Side-chain replacements in a nanobody against a SnoaL-like domain-containing protein

The target is a SnoaL-like domain-containing protein, with the sequence: MCQATHDLSAIFDEHVADEFVAKDVAATMATMVAEPNVNHVPTMMGGVGGAALTEFYTNYFIGHWPEDTTISPVCRTVGADRVVDEMIMSFTHDIPMPAFLPNVAPTGRPVMLPVVVVMGIEGGKVAYERIYWDQASLLAQIGLLDDTELPITGAVQARKVLDQDLPANTLLSKPHTADE

The starting nanobody, numbered sequentially rather than by an antibody scheme, is: DVQLVESGGGLVQPGGSLRLSCAASGRTFGFNTPGWFRQAPGKAREFVVAIDGFGKTDDAVSLEGRFTISRDNAKNTVYLQINSLRPEDTAVYYCASSDAWLVLNLRGENLYDYWGQGTLVTVSS

The predicted pose of the binder on its target:
């Protein structure tokens, strides 16, 4: 019997490697249960079931990441039947990215973004994924959201995750939207 | 601050083998994505081999599998095993590392954050 904590982390890693390194839809689906559920929470991109997710990975995910994409680890927590992985993604928005930015033309802008993945595992296979990030920060970083009078941070939020000693509460000093 | 220090270079005969080492200091996890590059006299620096955070290697096809990267996380050290050395392998070999666990393009020099000073390998002709 495989050890639950050890196996879950390895299952997570294999799934991500099939998506980003091998770029292999069939291999990606083979790590998953027959009727998995994937949701990119801010955009509702993904699918429910093997056929829908095969279409999603084929057309909207695998191969749709900028060539300079990097993923840096922050912290991974392994539970009895799920993995929570905290990471920093960085890329230049130079191609369409349907999972994160559906129907948005490339802007050429650099992005640095904290991302959390929650992955549920059943019988050694990925049963569900929920992927979380701050869409307001992403849209501000690529120039599609004017954050001048909004309580939004950009790439600095990602740097703060990596360096806890960066200043906190900086938005309290930002010009008030009601100062009129 | 991460510093990378290569060692193990020197003069070797054609057909010989050599193992280069790269030790990281400063931080204990300076090798999330390590790679090796080399620069022959008068040439641009070129990619040799790298290993991603998942343990999968990418190596330059022209090197015909003669170059193997490995790592020892307990020693915070990365190795380059060079076999069947040829005179054209004469170069300064550089260790590089990224803080990223995944680097989608392992050959992209600009995606590596830390670089060593290099160690010279000379293969006699």
């Amino acid at each position: 019997m495989c050890q639950a904590t050890h196996d879950l982390s390895a299952i997570f890693d294999e799934h991500v490697a099939d998506e980003f390194v091998a770029k292999d839809v069939a291999a990606t689906m083979a790590t998953m249960v027959a009727e998995p559920n994937v949701n990119h929470v801010p955009t509702m991109m993904g699918g429910v079931g093997g056929a829908a997710l095969t279409e999603f990975y084929t057309n909207y995910f695998i191969g749709h990441w900028p060539e300079d994409t990097t993923i840096s680890p922050v912290c991974r927590t392994v539970g009895a039947d799920r993995v929570v992985d905290e990471m920093i993604m960085s890329f230049t928005h130079d191609i369409p990215m349907p999972a994160f930015l559906p129907n948005v033309a490339p802007t050429g802008r650099p992005v640095m973004l904290p991302v959390v993945v929650v992955m549920g595992i059943e019988g050694g296979k990925v049963a569900y994924e929920r992927i979380y990030w701050d869409q307001a920060s992403l849209l501000a970083q690529i120039g599609l959201l004017d954050d001048t009078e909004l309580p939004i941070t950009g790439a600095v939020q990602a740097r703060k995750v990596l360096d806890q000693d960066l200043p906190a509460n900086t938005l309290l000093s930002k010009p008030h939207t009601a100062d009129e | 601050d991460v510093q990378l220090v290569e060692s193990g270079g020197g003069l070797v005969q054609p057909g010989g083998s050599l193992r280069l080492s790269c030790a990281a200091s400063g931080r204990t996890f300076g090798f999330n994505t390590p790679g090796w590059f080399r620069q022959a006299p008068g040439k641009a620096r070129e990619f040799v081999v790298a290993i991603d955070g998942f343990g999968k290697t990418d190596d330059a096809v022209s090197l015909e599998g003669r170059f193997t990267i490995s790592r020892d996380n307990a020693k915070n050290t990365v190795y380059l095993q060079i076999n069947s050395l040829r005179p054209e392998d004469t170069a300064v070999y550089y260790c590089a590392s990224s803080d990223a666990w995944l680097v989608l393009n392992l050959r992209g020099e600009n995606l590596y954050d830390y670089w060593g000073q290099g160690t010279l390998v000379t293969v006699s002709s």

The structures and the effects on binding described here are a model's presumably reasonable estimates, and none has been measured.

1. The first candidate carries Trp101→Arg in CDR3 of the nanobody. The tryptophan rests against Phe12, Asp13 and Pro73 of the target, and its backbone is hydrogen-bonded to that of target Ile71. The replacement is predicted to boost binding. Arginine keeps the backbone bond and trades the ring's packing for a salt bridge with Asp13, which lies on a helix. This charge pairing probably outweighs both the lost packing and the nearby positive charge of target Arg76. The candidate becomes the parent, the best design so far and the basis for further replacements.

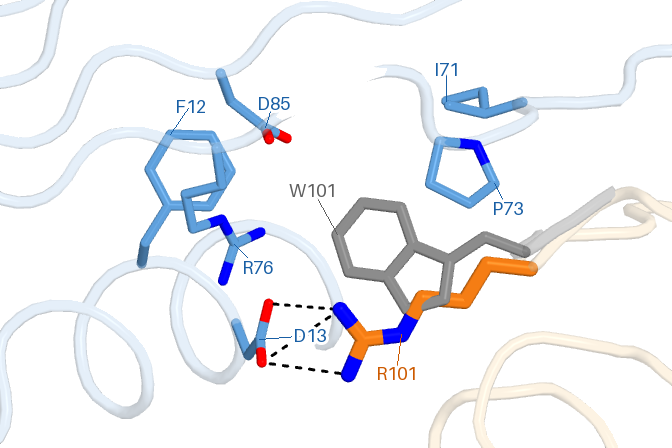
Trp101→Arg near Phe12, Asp13, Ile71, Pro73 and Arg76, with the old side chain in gray, the new one in orange and target residues in blue. Each close-up shows one of several predicted models, with close polar atoms joined by dashes; only those that persist from model to model count as bonds in the text.

2. Val103→Ala and Leu104→Lys alter neighbouring CDR3 positions. In the parent, Val103 touches target Thr70, while Leu104 lies against target Phe20, Lys23, Trp65 and Thr69 and forms a backbone hydrogen bond with Thr69. Predicted affinity is far lower, and the parent stays. The model cannot place this candidate on the target reliably, so its contacts are unknown. Alanine offers less surface for packing, and lysine would bring a positive charge toward Lys23, but either replacement could be responsible.

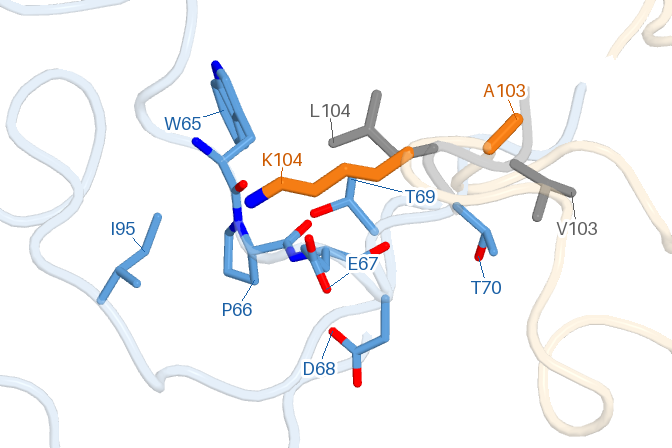
Val103→Ala and Leu104→Lys superimposed on the parent's pose, beside target residues Trp65 to Thr70.

3. Leu104→Phe is combined with Leu111→Asp, also in CDR3. The first leucine occupies the site beside target Phe20 and Trp65, and the second leans on Asp68 in a target loop. Together they are predicted to diminish binding greatly, and neither is kept. No dependable arrangement of the complex emerges. A rigid ring may fit poorly in place of Leu104, and an aspartate at 111 could be repelled by Asp68, though the pairing leaves these explanations unresolved.

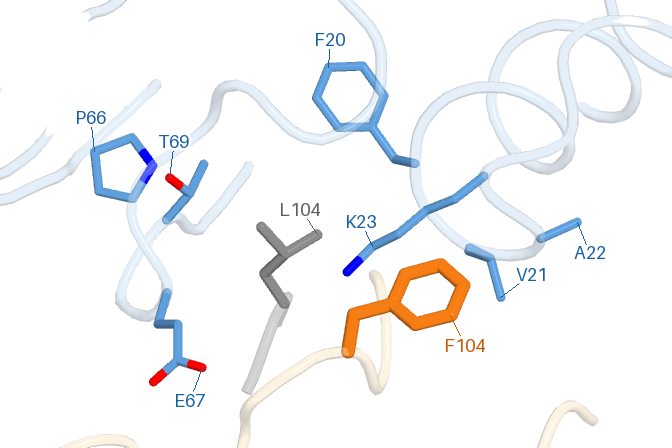
Leu104→Phe overlaid on the parent's pose, with target Phe20, Lys23, Glu67 and Thr69.

4. The next candidate has Phe31→Thr in CDR1 and Phe54→Tyr in CDR2. Phe31 only grazes target Pro73, whereas Phe54 covers the helical face formed by Asp13, Val16, Ala17 and Val21. Predicted affinity is higher, and both replacements pass into the new parent. Thr31 and Tyr54 meet the same target residues as their predecessors, while the nanobody's Leu104 gains contact with Glu67 and loses it with Phe20. These contacts do not explain the gain, and neither replacement can be credited alone.

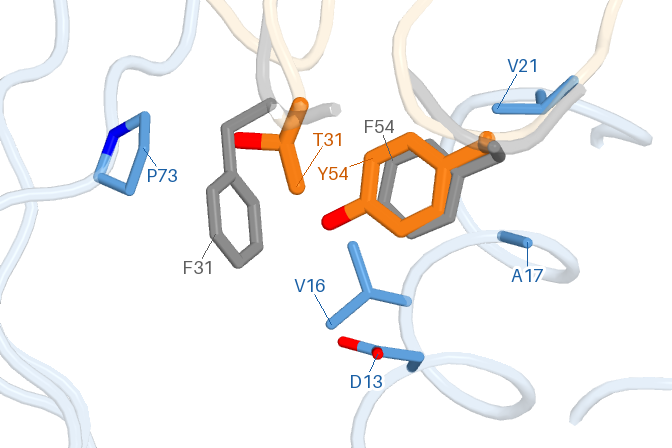
Phe31→Thr and Phe54→Tyr with target Asp13, Val16, Ala17, Val21 and Pro73.

5. Leu102→Met changes a CDR3 residue that touches both Phe20 on the target's helix and Ile71 on its strand, and that hydrogen-bonds to the Ile71 backbone. The replacement is predicted to diminish binding, so leucine remains. Methionine preserves these interactions and also reaches target Thr69. The added contact evidently does not help, perhaps because a flexible, unbranched chain fills this hydrophobic site less snugly than leucine.

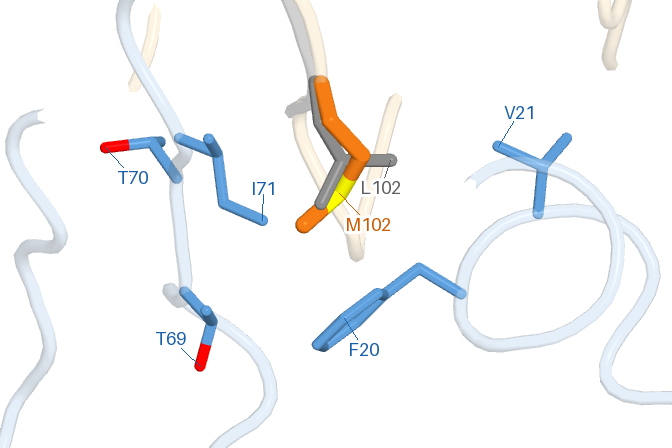
Leu102→Met among target Phe20, Val21, Thr69, Thr70 and Ile71.

6. Val103→Phe and Leu104→Met are introduced together. Val103 sits on target Thr70, and Leu104 now contacts Lys23, Trp65, Glu67 and Thr69. For this candidate predicted affinity is much lower, and the parent is unchanged. The model settles on no trustworthy binding position. Both new residues are hydrophobic, which suggests that this stretch of CDR3 needs a particular shape as well as nonpolar character, although the share of each replacement is unknown.

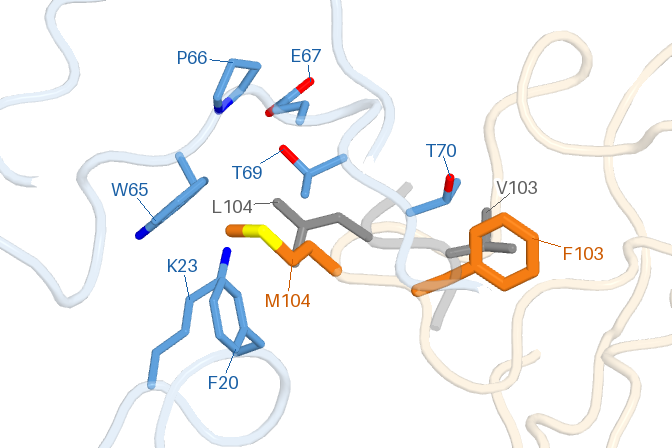
Val103→Phe and Leu104→Met with target Phe20, Lys23, Trp65, Glu67, Thr69 and Thr70.

7. Leu104→Asn is made on its own, exchanging the leucine that touches target Lys23, Trp65, Glu67 and Thr69 for a polar residue of similar size. It is predicted to diminish binding sharply and is dropped. Asparagine hydrogen-bonds to Lys23 and to the backbone of Pro66, keeps the backbone bond to Thr69 and still touches Glu67 and Thr69, but it loses Trp65. New hydrogen bonds must compete with those that polar groups already make to water, and here they seem a poor exchange for leucine's fit against the tryptophan.

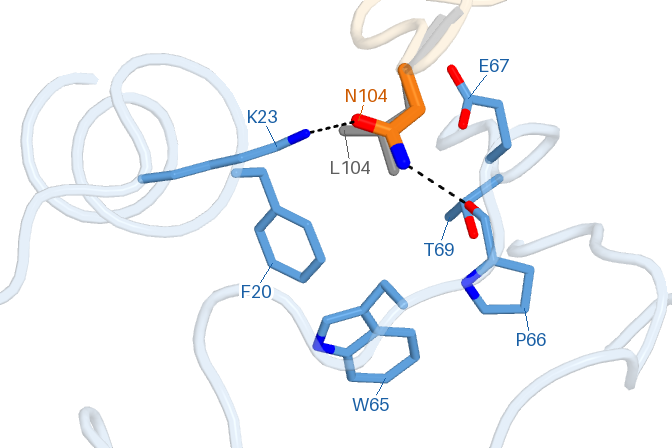
Leu104→Asn with target Phe20, Lys23, Trp65, Pro66, Glu67 and Thr69.

8. Arg101→Trp restores the original residue, now alongside Thr31 and Tyr54. The parent's arginine pairs with target Asp13, bonds through its backbone to Ile71 and lies close to Arg76. The reversion is predicted to diminish binding severely, and arginine is retained. No reliable complex is obtained, even though the starting design had a modelled interface with tryptophan here. The comparison thus favors arginine in both backgrounds, plausibly because of its salt bridge.

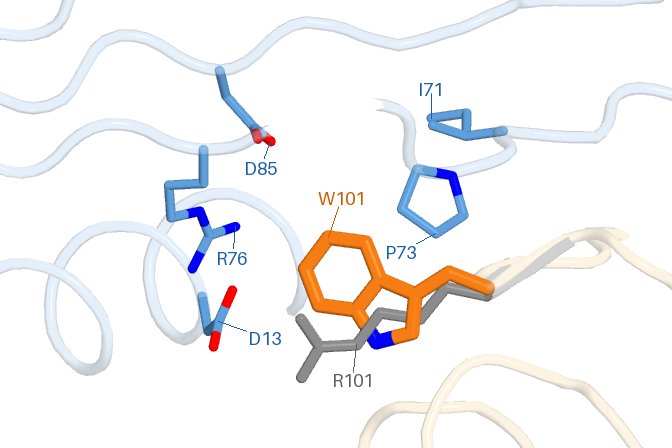
Arg101→Trp with target Asp13, Ile71, Pro73, Arg76 and Asp85.

9. Ala100→Trp is paired with Leu104→His. The small CDR3 alanine rests on target Thr70, and the leucine lies against Lys23 and the loop containing Trp65. Predicted affinity falls far below that of the parent, which is kept. The candidate's placement is too uncertain for contacts to be assigned. Tryptophan may be too bulky beside Thr70, histidine may be a poor substitute for an aliphatic side chain, or both may contribute.

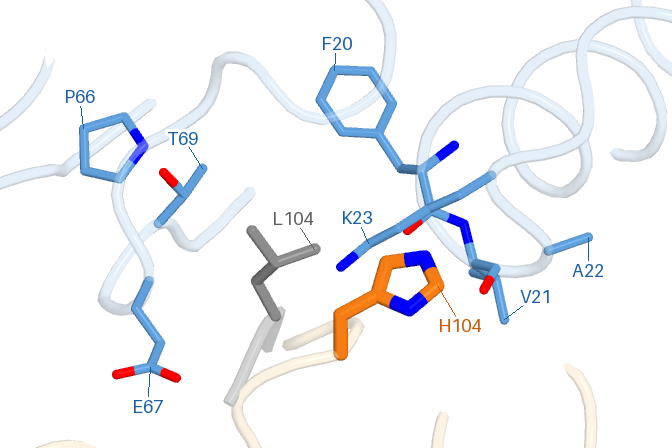
Leu104→His superimposed on the parent's pose, with target Phe20, Lys23, Pro66, Glu67 and Thr69.

10. Leu111→Glu replaces a side chain that lies across target Asp68 and Thr70. A much lower affinity is predicted, and the replacement is not carried forward. Glutamate loses that packing and brings its negative charge close to Asp68, while the nanobody's Leu104 loses touch with Trp65 and Glu67. Repulsion and lost packing together probably loosen the hold of CDR3 on this acidic loop, a reading also consistent with the earlier candidate containing Asp111.

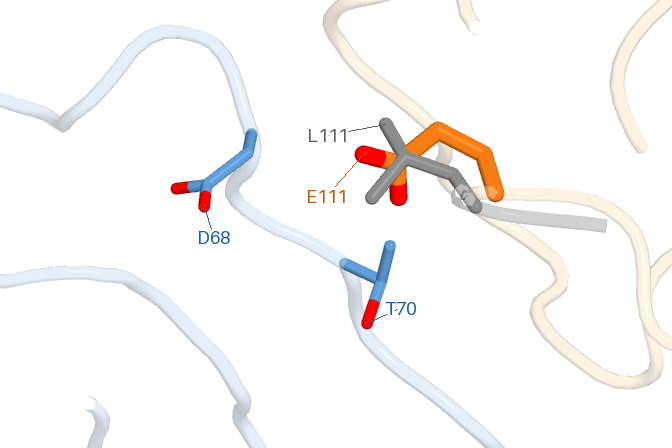
Leu111→Glu beside target Asp68 and Thr70.

11. Gly108→Leu adds a side chain at a CDR3 position that has no persistent contact with the target. The addition is predicted to boost binding, and this candidate becomes the parent. The new leucine settles against target Asp68, which Leu111 also touches. It probably extends the contact surface without bringing another negative charge to the loop, and removing a glycine may also make CDR3 less flexible.

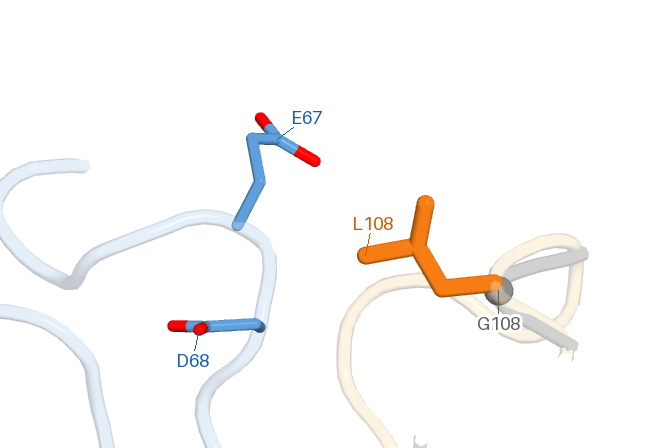
Gly108→Leu beside target Glu67 and Asp68.

12. Leu104→Asp and Leu111→Pro are applied together. In the current parent, Leu104 touches target Lys23, Trp65 and Thr69, and Leu111 touches Asp68 and Thr70. Predicted affinity is far lower, so both leucines stay. Asp104 forms a salt bridge with Lys23 and holds on to Thr69, backbone bond included, but no longer meets Trp65. Pro111 touches only Thr70. The salt bridge apparently cannot offset the lost packing and any backbone strain from proline, but the two replacements cannot be judged separately.

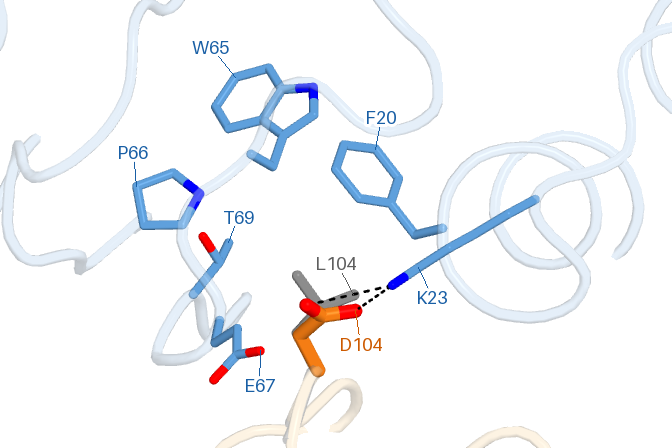
Leu104→Asp with target Phe20, Lys23, Trp65, Glu67 and Thr69.

13. Asp58→Glu lengthens an acidic CDR2 side chain that makes no lasting contact with the target. Predicted affinity is essentially unchanged, and the parent keeps its aspartate. Glutamate likewise stays clear of the target, so the neutral result probably reflects a conservative change outside the interface.

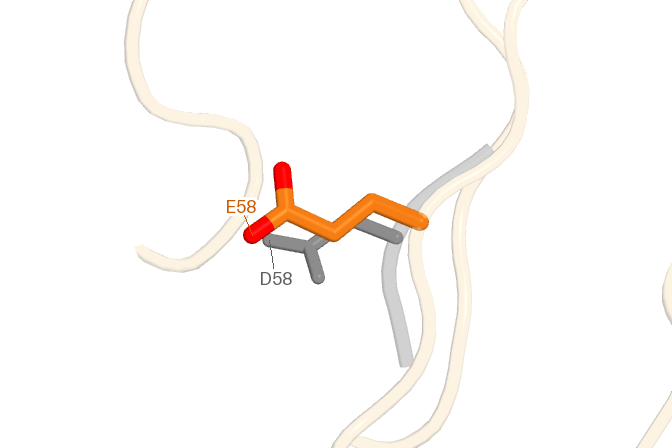
Asp58→Glu, with no target residue near enough to be drawn.

14. Tyr54→Asp is joined by Leu102→Ile. The tyrosine spans target Asp13, Val16, Ala17 and Val21, and the leucine contacts Phe20 and Ile71. The pair is predicted to diminish binding greatly and is set aside. Asp54 merely brushes Ala17. Ile102 keeps its packing and backbone bond with Ile71 but meets Val21 instead of Phe20, and the nanobody's Leu104 loses Trp65. A short acidic residue seems ill suited to a mostly nonpolar helical face that also carries Asp13, although the altered branching at 102 may matter too.

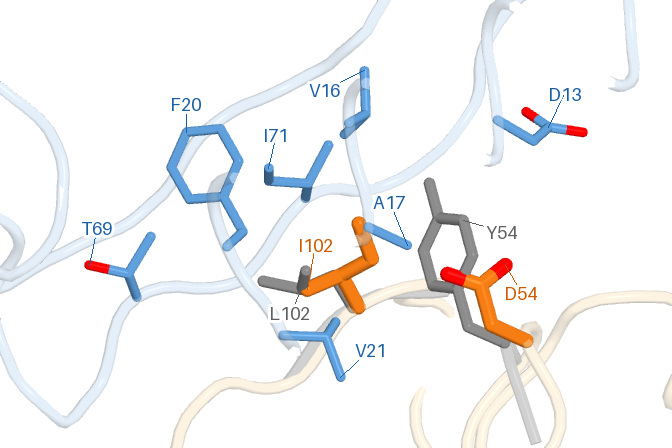
Tyr54→Asp and Leu102→Ile with target Asp13, Val16, Ala17, Phe20, Val21 and Ile71.

15. Leu102→Tyr puts an aromatic ring in place of the leucine lying against target Phe20 and Ile71. Predicted affinity is lower, and the parent stands. Tyrosine retains the leucine's interactions, reaches Val21 and hydrogen-bonds to the backbone of Phe20, but the nanobody's Leu104 loses its packing against Lys23 and Thr69. The larger side chain may displace its neighbour. As with methionine, extra contacts seem to count for less than leucine's fit.

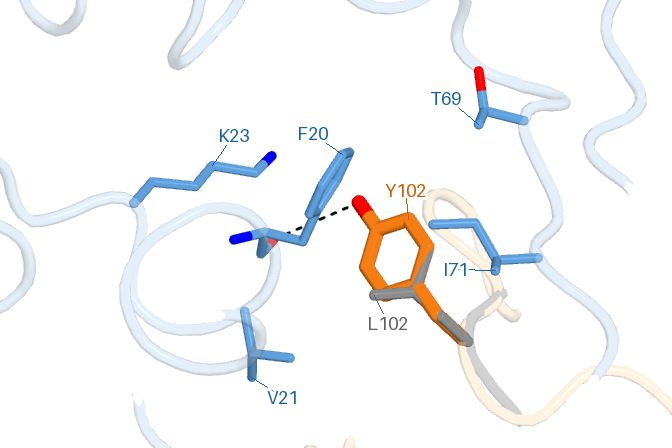
Leu102→Tyr with target Phe20, Val21, Lys23, Thr69 and Ile71.

The best design overall is candidate 11, which carries Phe31→Thr, Phe54→Tyr, Trp101→Arg and Gly108→Leu. Its interface is modelled with confidence, and its predicted affinity is far higher than that of the starting nanobody. Its sequence is: DVQLVESGGGLVQPGGSLRLSCAASGRTFGTNTPGWFRQAPGKAREFVVAIDGYGKTDDAVSLEGRFTISRDNAKNTVYLQINSLRPEDTAVYYCASSDARLVLNLRLENLYDYWGQGTLVTVSS

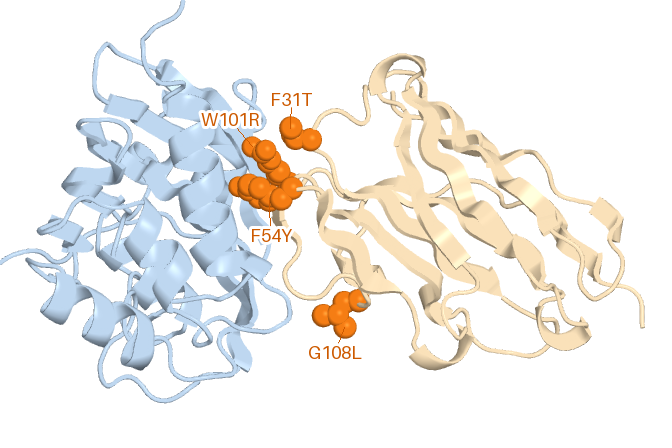
The final complex, with the target in pale blue, the nanobody in pale orange and the side chains that differ from the start as orange spheres.

Against this target, the predictions favor a CDR3 that runs along the strand and its preceding loop, with backbone hydrogen bonds from nanobody residues 101 and 102 to target Ile71, from 104 to Thr69 and from 105 to Glu67. They favor arginine at 101 opposite Asp13, leucine at 102 against Phe20 and Ile71, leucine at 104 beside Trp65, and leucines at 108 and 111 over Asp68. An aromatic residue at 54 appears to suit the helix, with Lys56 beside it on target Val21. Small nonpolar residues at 100 and 103 accommodate Thr70, though positions 54, 100 and 103 were never varied alone.

The predictions argue against acidic residues at 111, longer or bulkier side chains at 102, and giving up the packing of Leu104 for polar bonds. Every candidate lacking Leu104 has much lower predicted affinity, although only asparagine was examined in isolation.